# Mutations in a minibinder against a YCII-related protein

The target was a YCII-related domain-containing protein from Ktedonobacteria.

Target sequence: MLFAFFYTPGPNWLPGKSVNEQPLQHHVGYMLQQHAQGKVAIAGPLVDNAGGLNVFRTETLEEAQAIMAHDPAITQGVCVGEIHPWFPLIIADLPDANNVPGA

Starting binder sequence: SVSNRPLTPRRVRALARLALRVVRRSAAEEGFGEVPPNAAERFAQLFQNERRAEALISMLRPEDAAEGRRLLAQP

In silico complex, binder last:
């Protein structure tokens, strides 16, 4: 099953700073581990610093909910998270397009 | 500026090993689960070109980002 995770700035988001200046180092380590486990379909920051979009592949909704509940971005208050089951209606080649904000 | 040029296999492997060190340290610090034995192969997928590599590197802790930039700058 696929689940879209929408991240927006939370209480501990640093105002006026780019996504790569946020205290997200524990979240990045967590995401790398989820990817190593084969649970990440697509993930990355929004280049306008509005937050992030991650899509997870899991066996159950309960597993996807647990991934968000243990995400350091959420538990440390840097982001607020929202989970939705997702269907990839159109899949095309992804461009090598945008720069990370602050790069 | 960063280009969309593919990374050499040598640079891909070096960056994948960096990602593995980052995950192992985070797992020890945060109490995450075990790192799977094929993690290095999955990390290699993240370094398809210089732009994607720089993007991921820029999200790491300062010391890991500095190492990632050094590895990316090699031939």

All structures and binding changes described here were predicted by computation, and none was measured.

## Trial 1: P36->N/M59->N

Binder P36, in a loop, rested against target A36 and Q37, while M59 in helix 3 lay on target V19 and N20. With both changed to asparagine, predicted binding was far weaker than for the starting design.

N36 stayed against target A36 and hydrogen-bonded to its backbone but left Q37, and N59 only grazed target N20 and V28. Polar links to target D96 and N99 also disappeared. Trading nonpolar packing for small amides probably contributed, although the cost could not be divided between the mutations.

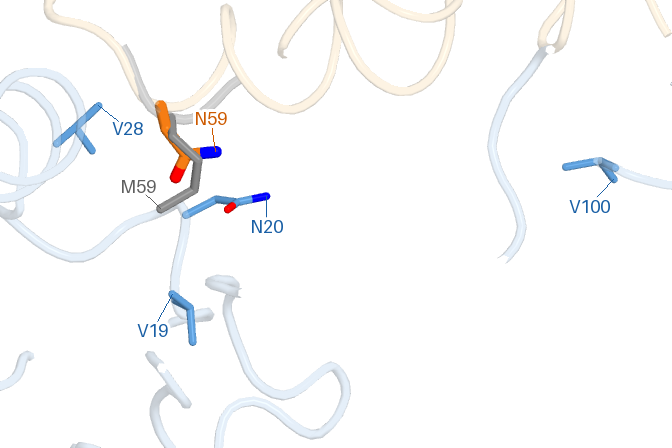
M59->N near target V19, N20 and V28, with the old side chain in gray, the new one in orange and target residues in blue. In every panel, a dashed line is a polar contact in that particular model; some don't hold up in repeat predictions, and the text doesn't count them.

## Trial 2: L60->A

The binder's loop residue L60 made only light contact with target V28. Shortening it to alanine was expected to hurt binding relative to the starting design.

A60 had no lasting contact with the target. Elsewhere, hydrogen bonds to target Q33 and N20 appeared and those to D96 and N99 were lost. Leucine may have helped position this part of the binder, since its own contact seemed too slight to explain the loss.

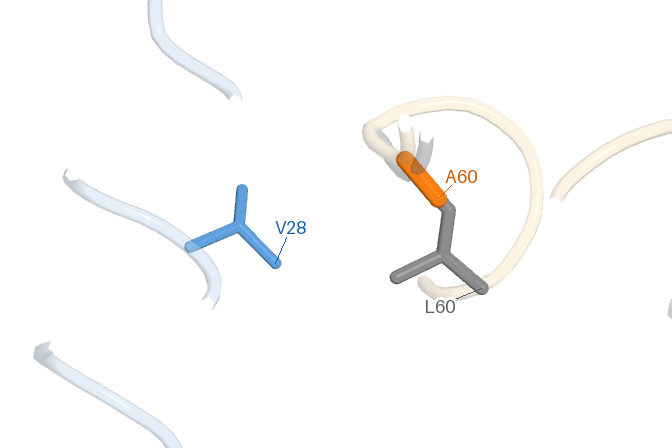
L60->A beside target V28.

## Trial 3: F32->I/A39->I

Binder F32 reached from a loop to target Y30, Q33 and P72, and A39 in helix 2 brushed target A36. Placing isoleucine at both positions gave a predicted loss against the starting design.

I39 settled against target A36, but I32 retained only Q33. Binder E30 and G33 also lost their hydrogen bonds to target H26 and Q33, respectively. A branched side chain in the loop or added bulk in the helix could have displaced these neighbors.

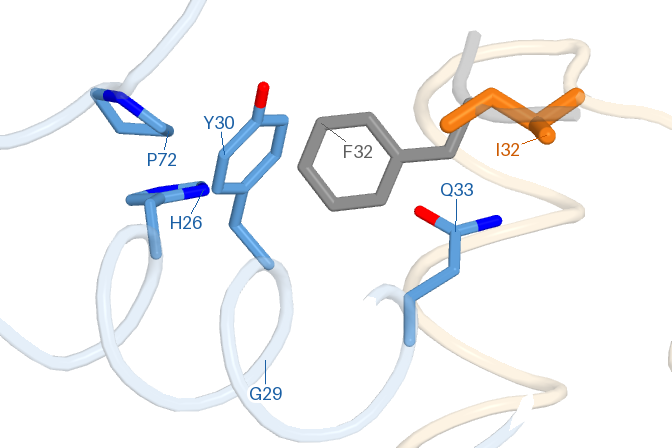
F32->I among target Y30, Q33 and P72.

## Trial 4: V22->I/V23->F

In the binder's helix 1, V22 and V23 both touched target L32, and V23 also met Q33. With both enlarged, the binder was predicted to bind more weakly than the starting design.

I22 kept its contact with target L32, whereas F23 met only Q33, and hydrogen bonds to target Q33 and N99 were lost. The larger pair may have fitted poorly against the target helix, but neither mutation was tested alone.

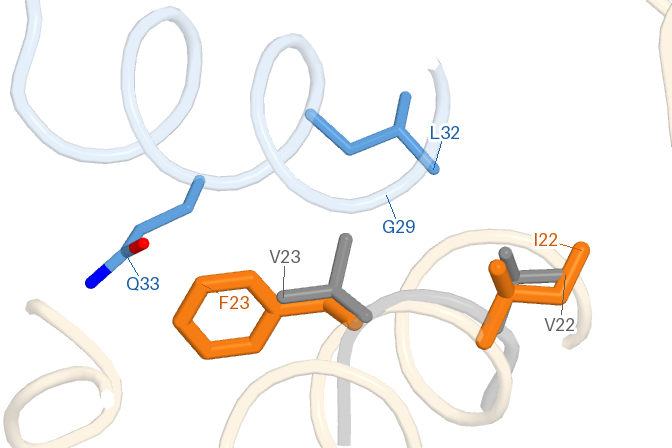
V22->I/V23->F facing target G29, L32 and Q33.

## Trial 5: F32->P

Proline replaced binder F32, whose ring had lain against target Y30, Q33 and P72. Predicted binding was about unchanged, and the starting design was retained.

P32 merely skimmed target Q33, and polar links to target D96 and N99 fell away. However, binder R42 gained a hydrogen bond to the backbone of target Q37, and binder R51 met target V100. These contacts, or a stiffer loop, may have offset the missing ring.

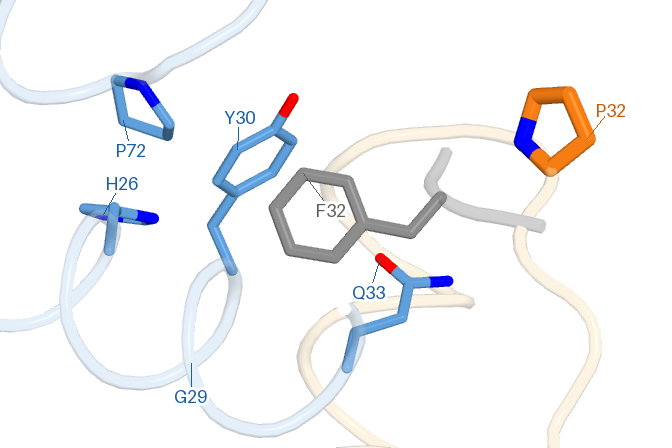
F32->P with target Y30, Q33 and P72.

## Trial 6: V35->P/Q45->E

The binder's loop residue V35 had no persistent target contact, and Q45 in helix 2 just reached target H35. Together, the mutations produced a large predicted gain, and both were carried forward in the new best design so far.

P35 and E45 made only marginal contact with target Q33 and H35, respectively. Binder F32 added target G29, binder R42 shifted a hydrogen bond from the backbone of target A36 to that of H35, and the bond to target N99 was lost. These modest changes did not explain so large a gain. Proline next to binder P36 may have held the loop in a suitable shape, or glutamate may have improved the charge balance of an arginine-rich binder.

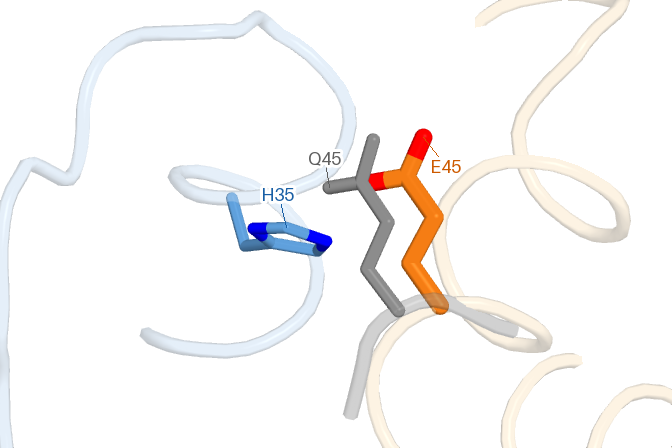
Q45->E next to target H35.

## Trial 7: F32->L

In the best design so far, binder F32 touched target G29, Y30 and Q33, and its backbone hydrogen-bonded to Q33. Predicted binding was weaker with leucine.

L32 kept only the contact with target Y30. Leucine probably covered this surface less well than the flat ring. Because proline had been tolerated in the starting design, the cost of removing the ring apparently depended on the replacement or its surroundings.

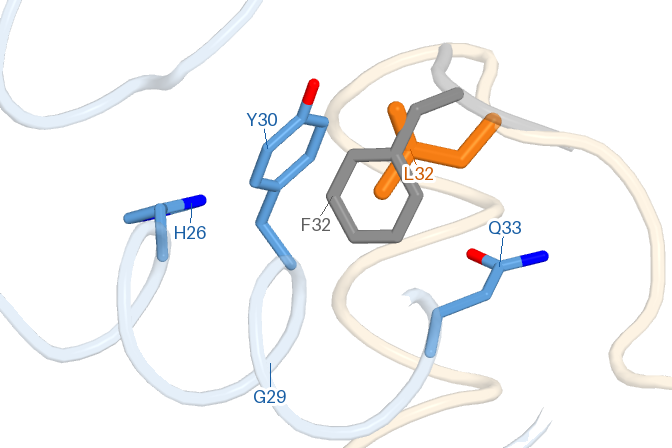
F32->L alongside target G29, Y30 and Q33.

## Trial 8: N49->E

Binder N49, in the loop between helices 2 and 3, now had only a faint contact with target D96. Glutamate was expected neither to help nor to hurt and was not adopted.

E49 had no steady partner on the target. It may have stayed clear of the like-charged D96, with little contact to lose.

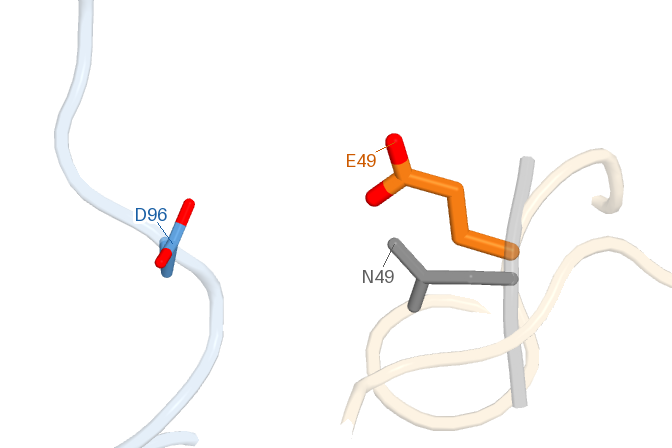
N49->E near target D96.

## Trial 9: E34->R/R51->L

The binder's loop residue E34 grazed target Q33, while R51 in helix 3 lightly touched target D96, A97 and V100. The double mutant was predicted to bind about as tightly as the best design so far and was set aside.

R34 remained at the edge of target Q33, and L51 lay against target D96, A97 and N98. Nonpolar contact with this largely polar loop probably offered little benefit.

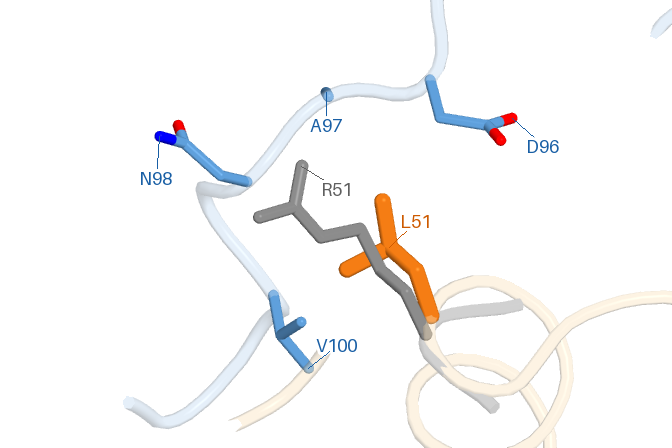
R51->L by target D96, A97, N98 and V100.

## Trial 10: L46->W/N49->F

Binder L46 in helix 2 leaned on target H35, and loop residue N49 scarcely reached target D96. Aromatic residues at both sites brought a large predicted loss.

W46 met target L32 instead of H35, and F49 met target N98. Binder F43 gained packing against target H35 while binder R42 lost it. The bulky tryptophan may have disturbed the fit of helix 2, although F49 could also have been responsible.

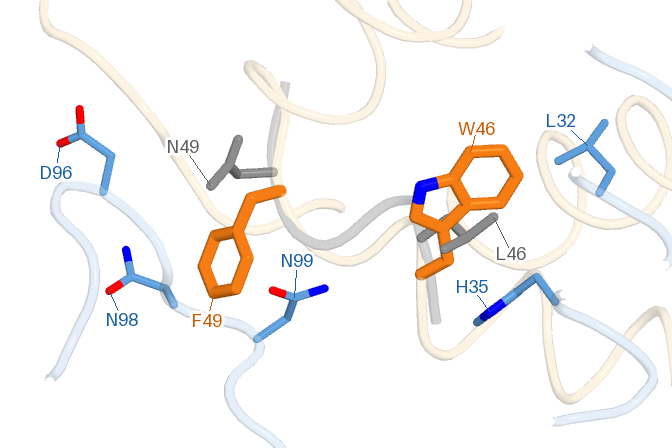
L46->W/N49->F with target L32, H35, D96 and N98.

## Trial 11: F43->Y

F43, in the binder's helix 2, sat against target L32 and A36. Tyrosine left predicted binding essentially level, so phenylalanine stayed.

Y43 preserved both contacts, added target H35 and hydrogen-bonded to the backbone of target L32. Binder E30 also reached target P72. The new bond may only have repaid the cost of removing the hydroxyl group from water.

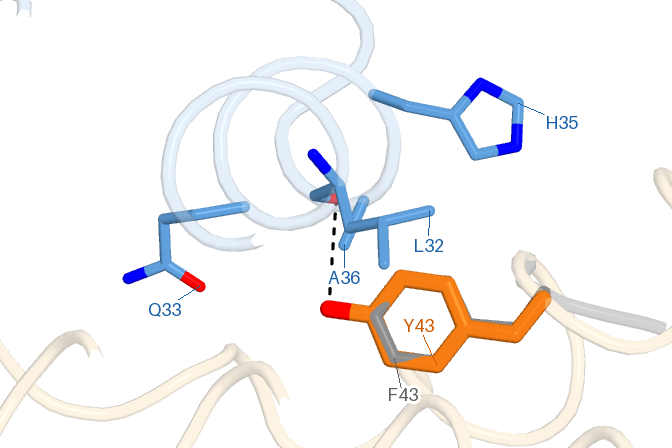
F43->Y against target L32, H35 and A36.

## Trial 12: P36->E

Glutamate replaced binder P36, the loop residue lying on target A36 and Q37. This variant was predicted to bind more weakly than the best design so far.

E36 kept just a glancing contact with target Q37, although binder N4 gained contact with target D96. The flexible, charged side chain probably supplied neither the compact packing nor the backbone restraint of proline.

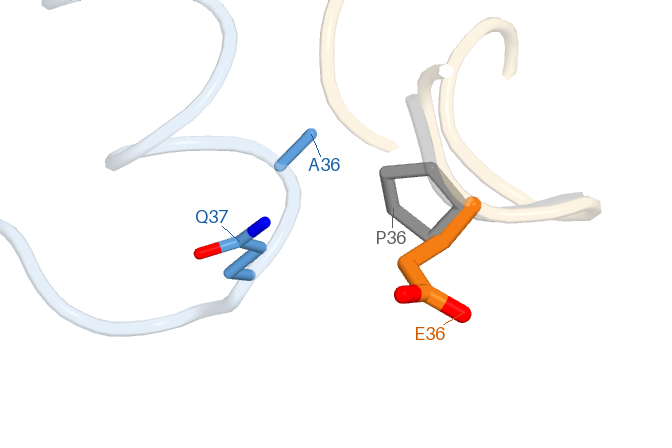
P36->E beside target A36 and Q37.

## Trial 13: L46->V

Binder L46, which rested on target H35, was shortened to valine. There was no clear predicted gain or loss, and leucine was kept.

V46 only brushed target L32 and H35. Binder M59 moved from target V19 to V28, and binder S26 left target G29. The tolerance suggested that close packing from position 46 was not essential.

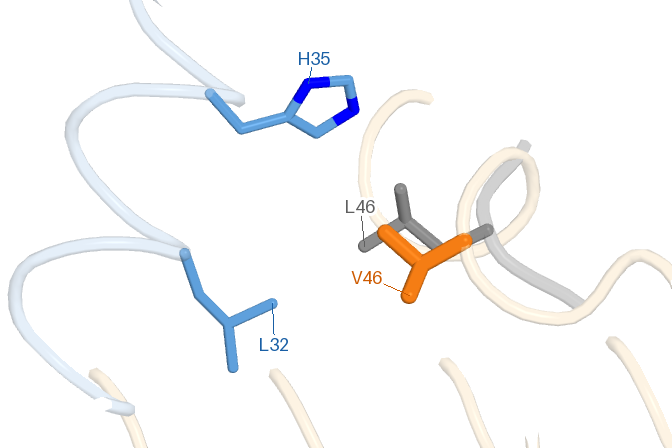
L46->V near target L32 and H35.

## Trial 14: R42->Y/E45->Q

In helix 2, binder R42 lay against target H35 and A36 and hydrogen-bonded to H35, both through its own backbone and to the target's. Binder E45, here returned to glutamine, lightly touched H35. Predicted binding stayed about the same, and neither mutation was kept.

Y42 preserved the packing and the bond from its own backbone but lost the other. Q45 gained a hydrogen bond to target H35, as did binder S26 to target H26, possibly in compensation. The tolerated reversion hinted that P35 mattered more in trial 6, but the accompanying tyrosine left this uncertain.

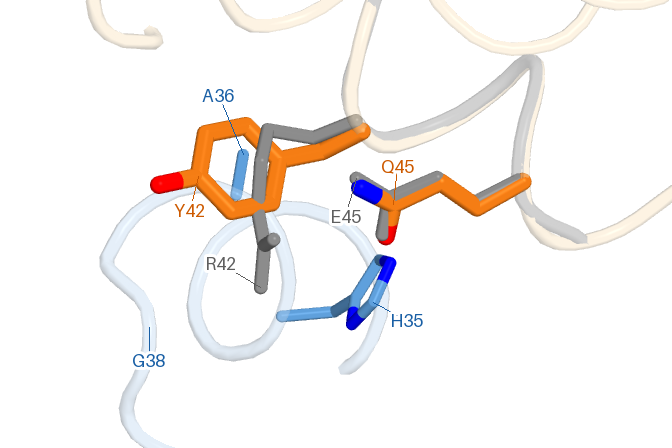
R42->Y/E45->Q around target H35, A36 and G38.

## Trial 15: R51->Y

Binder R51 in helix 3 had loose contacts with target D96, A97 and V100. Tyrosine made no appreciable difference to predicted binding and was not carried forward.

Y51 was similarly loose against target D96, N98 and V100, while binder N4 gained contact with D96. As with leucine, side-chain identity seemed to matter little here.

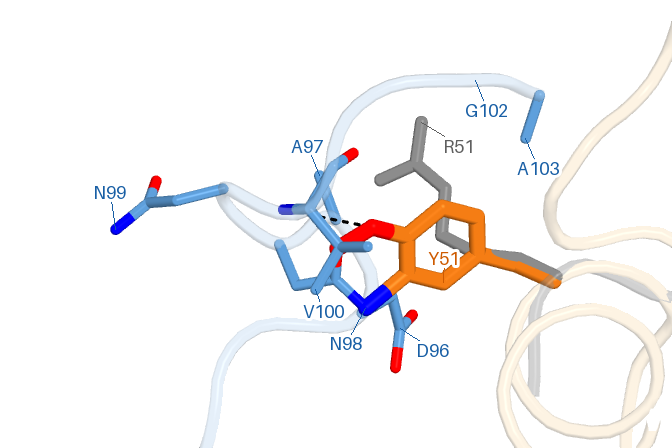
R51->Y along target D96, A97, N98 and V100.

## Trial 16: P36->H

Histidine took the place of binder P36, which had covered target A36 and Q37. It was expected to hurt binding severely.

H36 hardly reached target A36 and no longer met Q37. Together with the glutamate and asparagine variants, this suggested that a small, rigid proline suited the site better than polar side chains did.

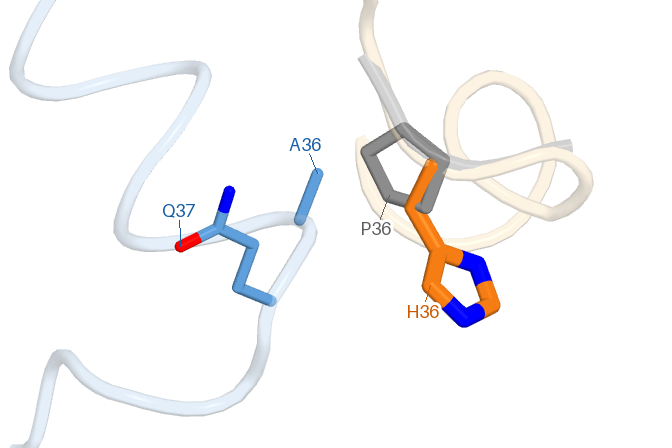
P36->H next to target A36 and Q37.

## Trial 17: R42->P

Binder R42, packed against target H35 and A36 and hydrogen-bonded to H35, was changed to proline. The result was a predicted loss.

P42 retained the packing and its own backbone bond, but not the bond to the backbone of target H35. Tyrosine had lost that same bond without a net penalty, though alongside new ones. Proline brought no such compensation and may also have strained helix 2.

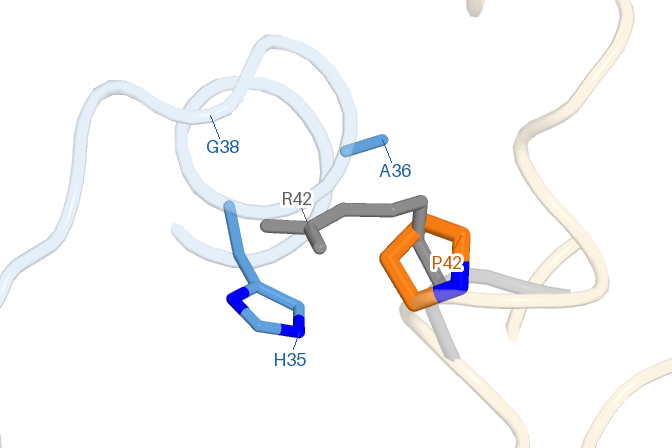
R42->P facing target H35, A36 and G38.

## Trial 18: R61->S

The binder's loop residue R61 lay against target Q25. With serine there, the binder was predicted to bind more tightly than the best design so far, and the mutation was kept.

S61 made little contact with target Q25, but binder N4 packed against and hydrogen-bonded to target D96, and binder S26 formed a hydrogen bond to target H26. Removing the long, charged side chain may have let the binder settle better elsewhere.

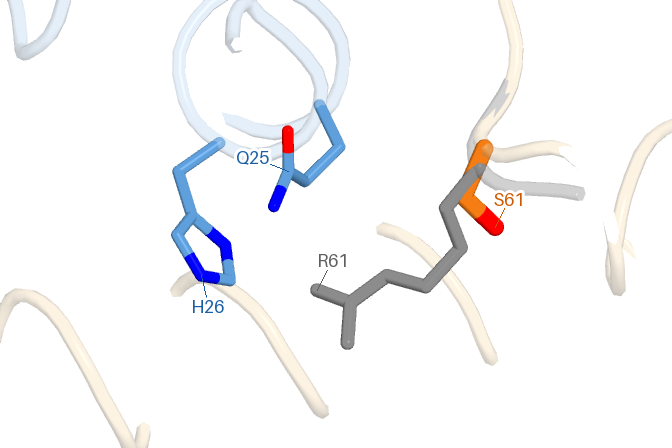
R61->S near target Q25 and H26.

## V35->P/Q45->E/R61->S

The best design overall carried these three mutations. Its predicted binding was far stronger than that of the starting design, and its interface was modelled with confidence.

Final binder sequence: SVSNRPLTPRRVRALARLALRVVRRSAAEEGFGEPPPNAAERFAELFQNERRAEALISMLSPEDAAEGRRLLAQP

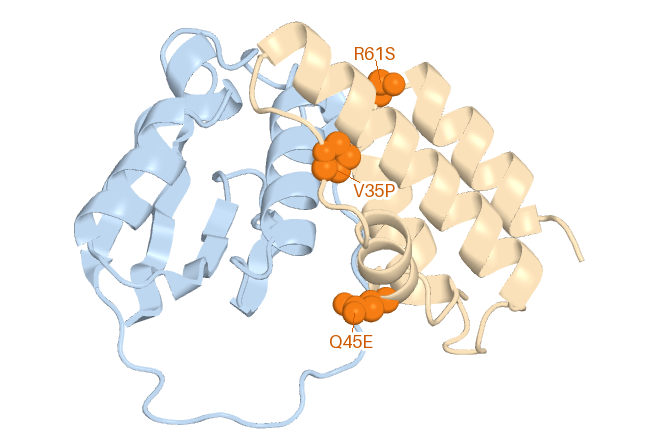
The whole final complex, with the target in pale blue, the binder in pale orange and the side chains of V35->P/Q45->E/R61->S as orange spheres.

The predictions favored a binder that covered the target's helical surface from H26 to Q37. Nonpolar binder residues V23 and F43 met target L32, while polar S26 and E29 hydrogen-bonded to target H26. The clearest preference was for proline at binder position 36, against target A36 and Q37. Binder F32 suited target Y30 and Q33 better than leucine, although proline was tolerated in the starting design. At position 42, arginine, or tyrosine paired with Q45, served against target H35 and A36. Around this core, the predictions favored P35 together with E45, a small serine at 61 and leucine over alanine at 60. Binder M59 supplied further packing, but its contribution was never isolated.

The predictions argued against polar replacements for binder P36, proline at 42, and paired enlargements at 22 and 23 or at 46 and 49. Extra contacts from Y43 or L51 brought no evident benefit, and the predicted gains came with side chains that themselves made little contact with the target.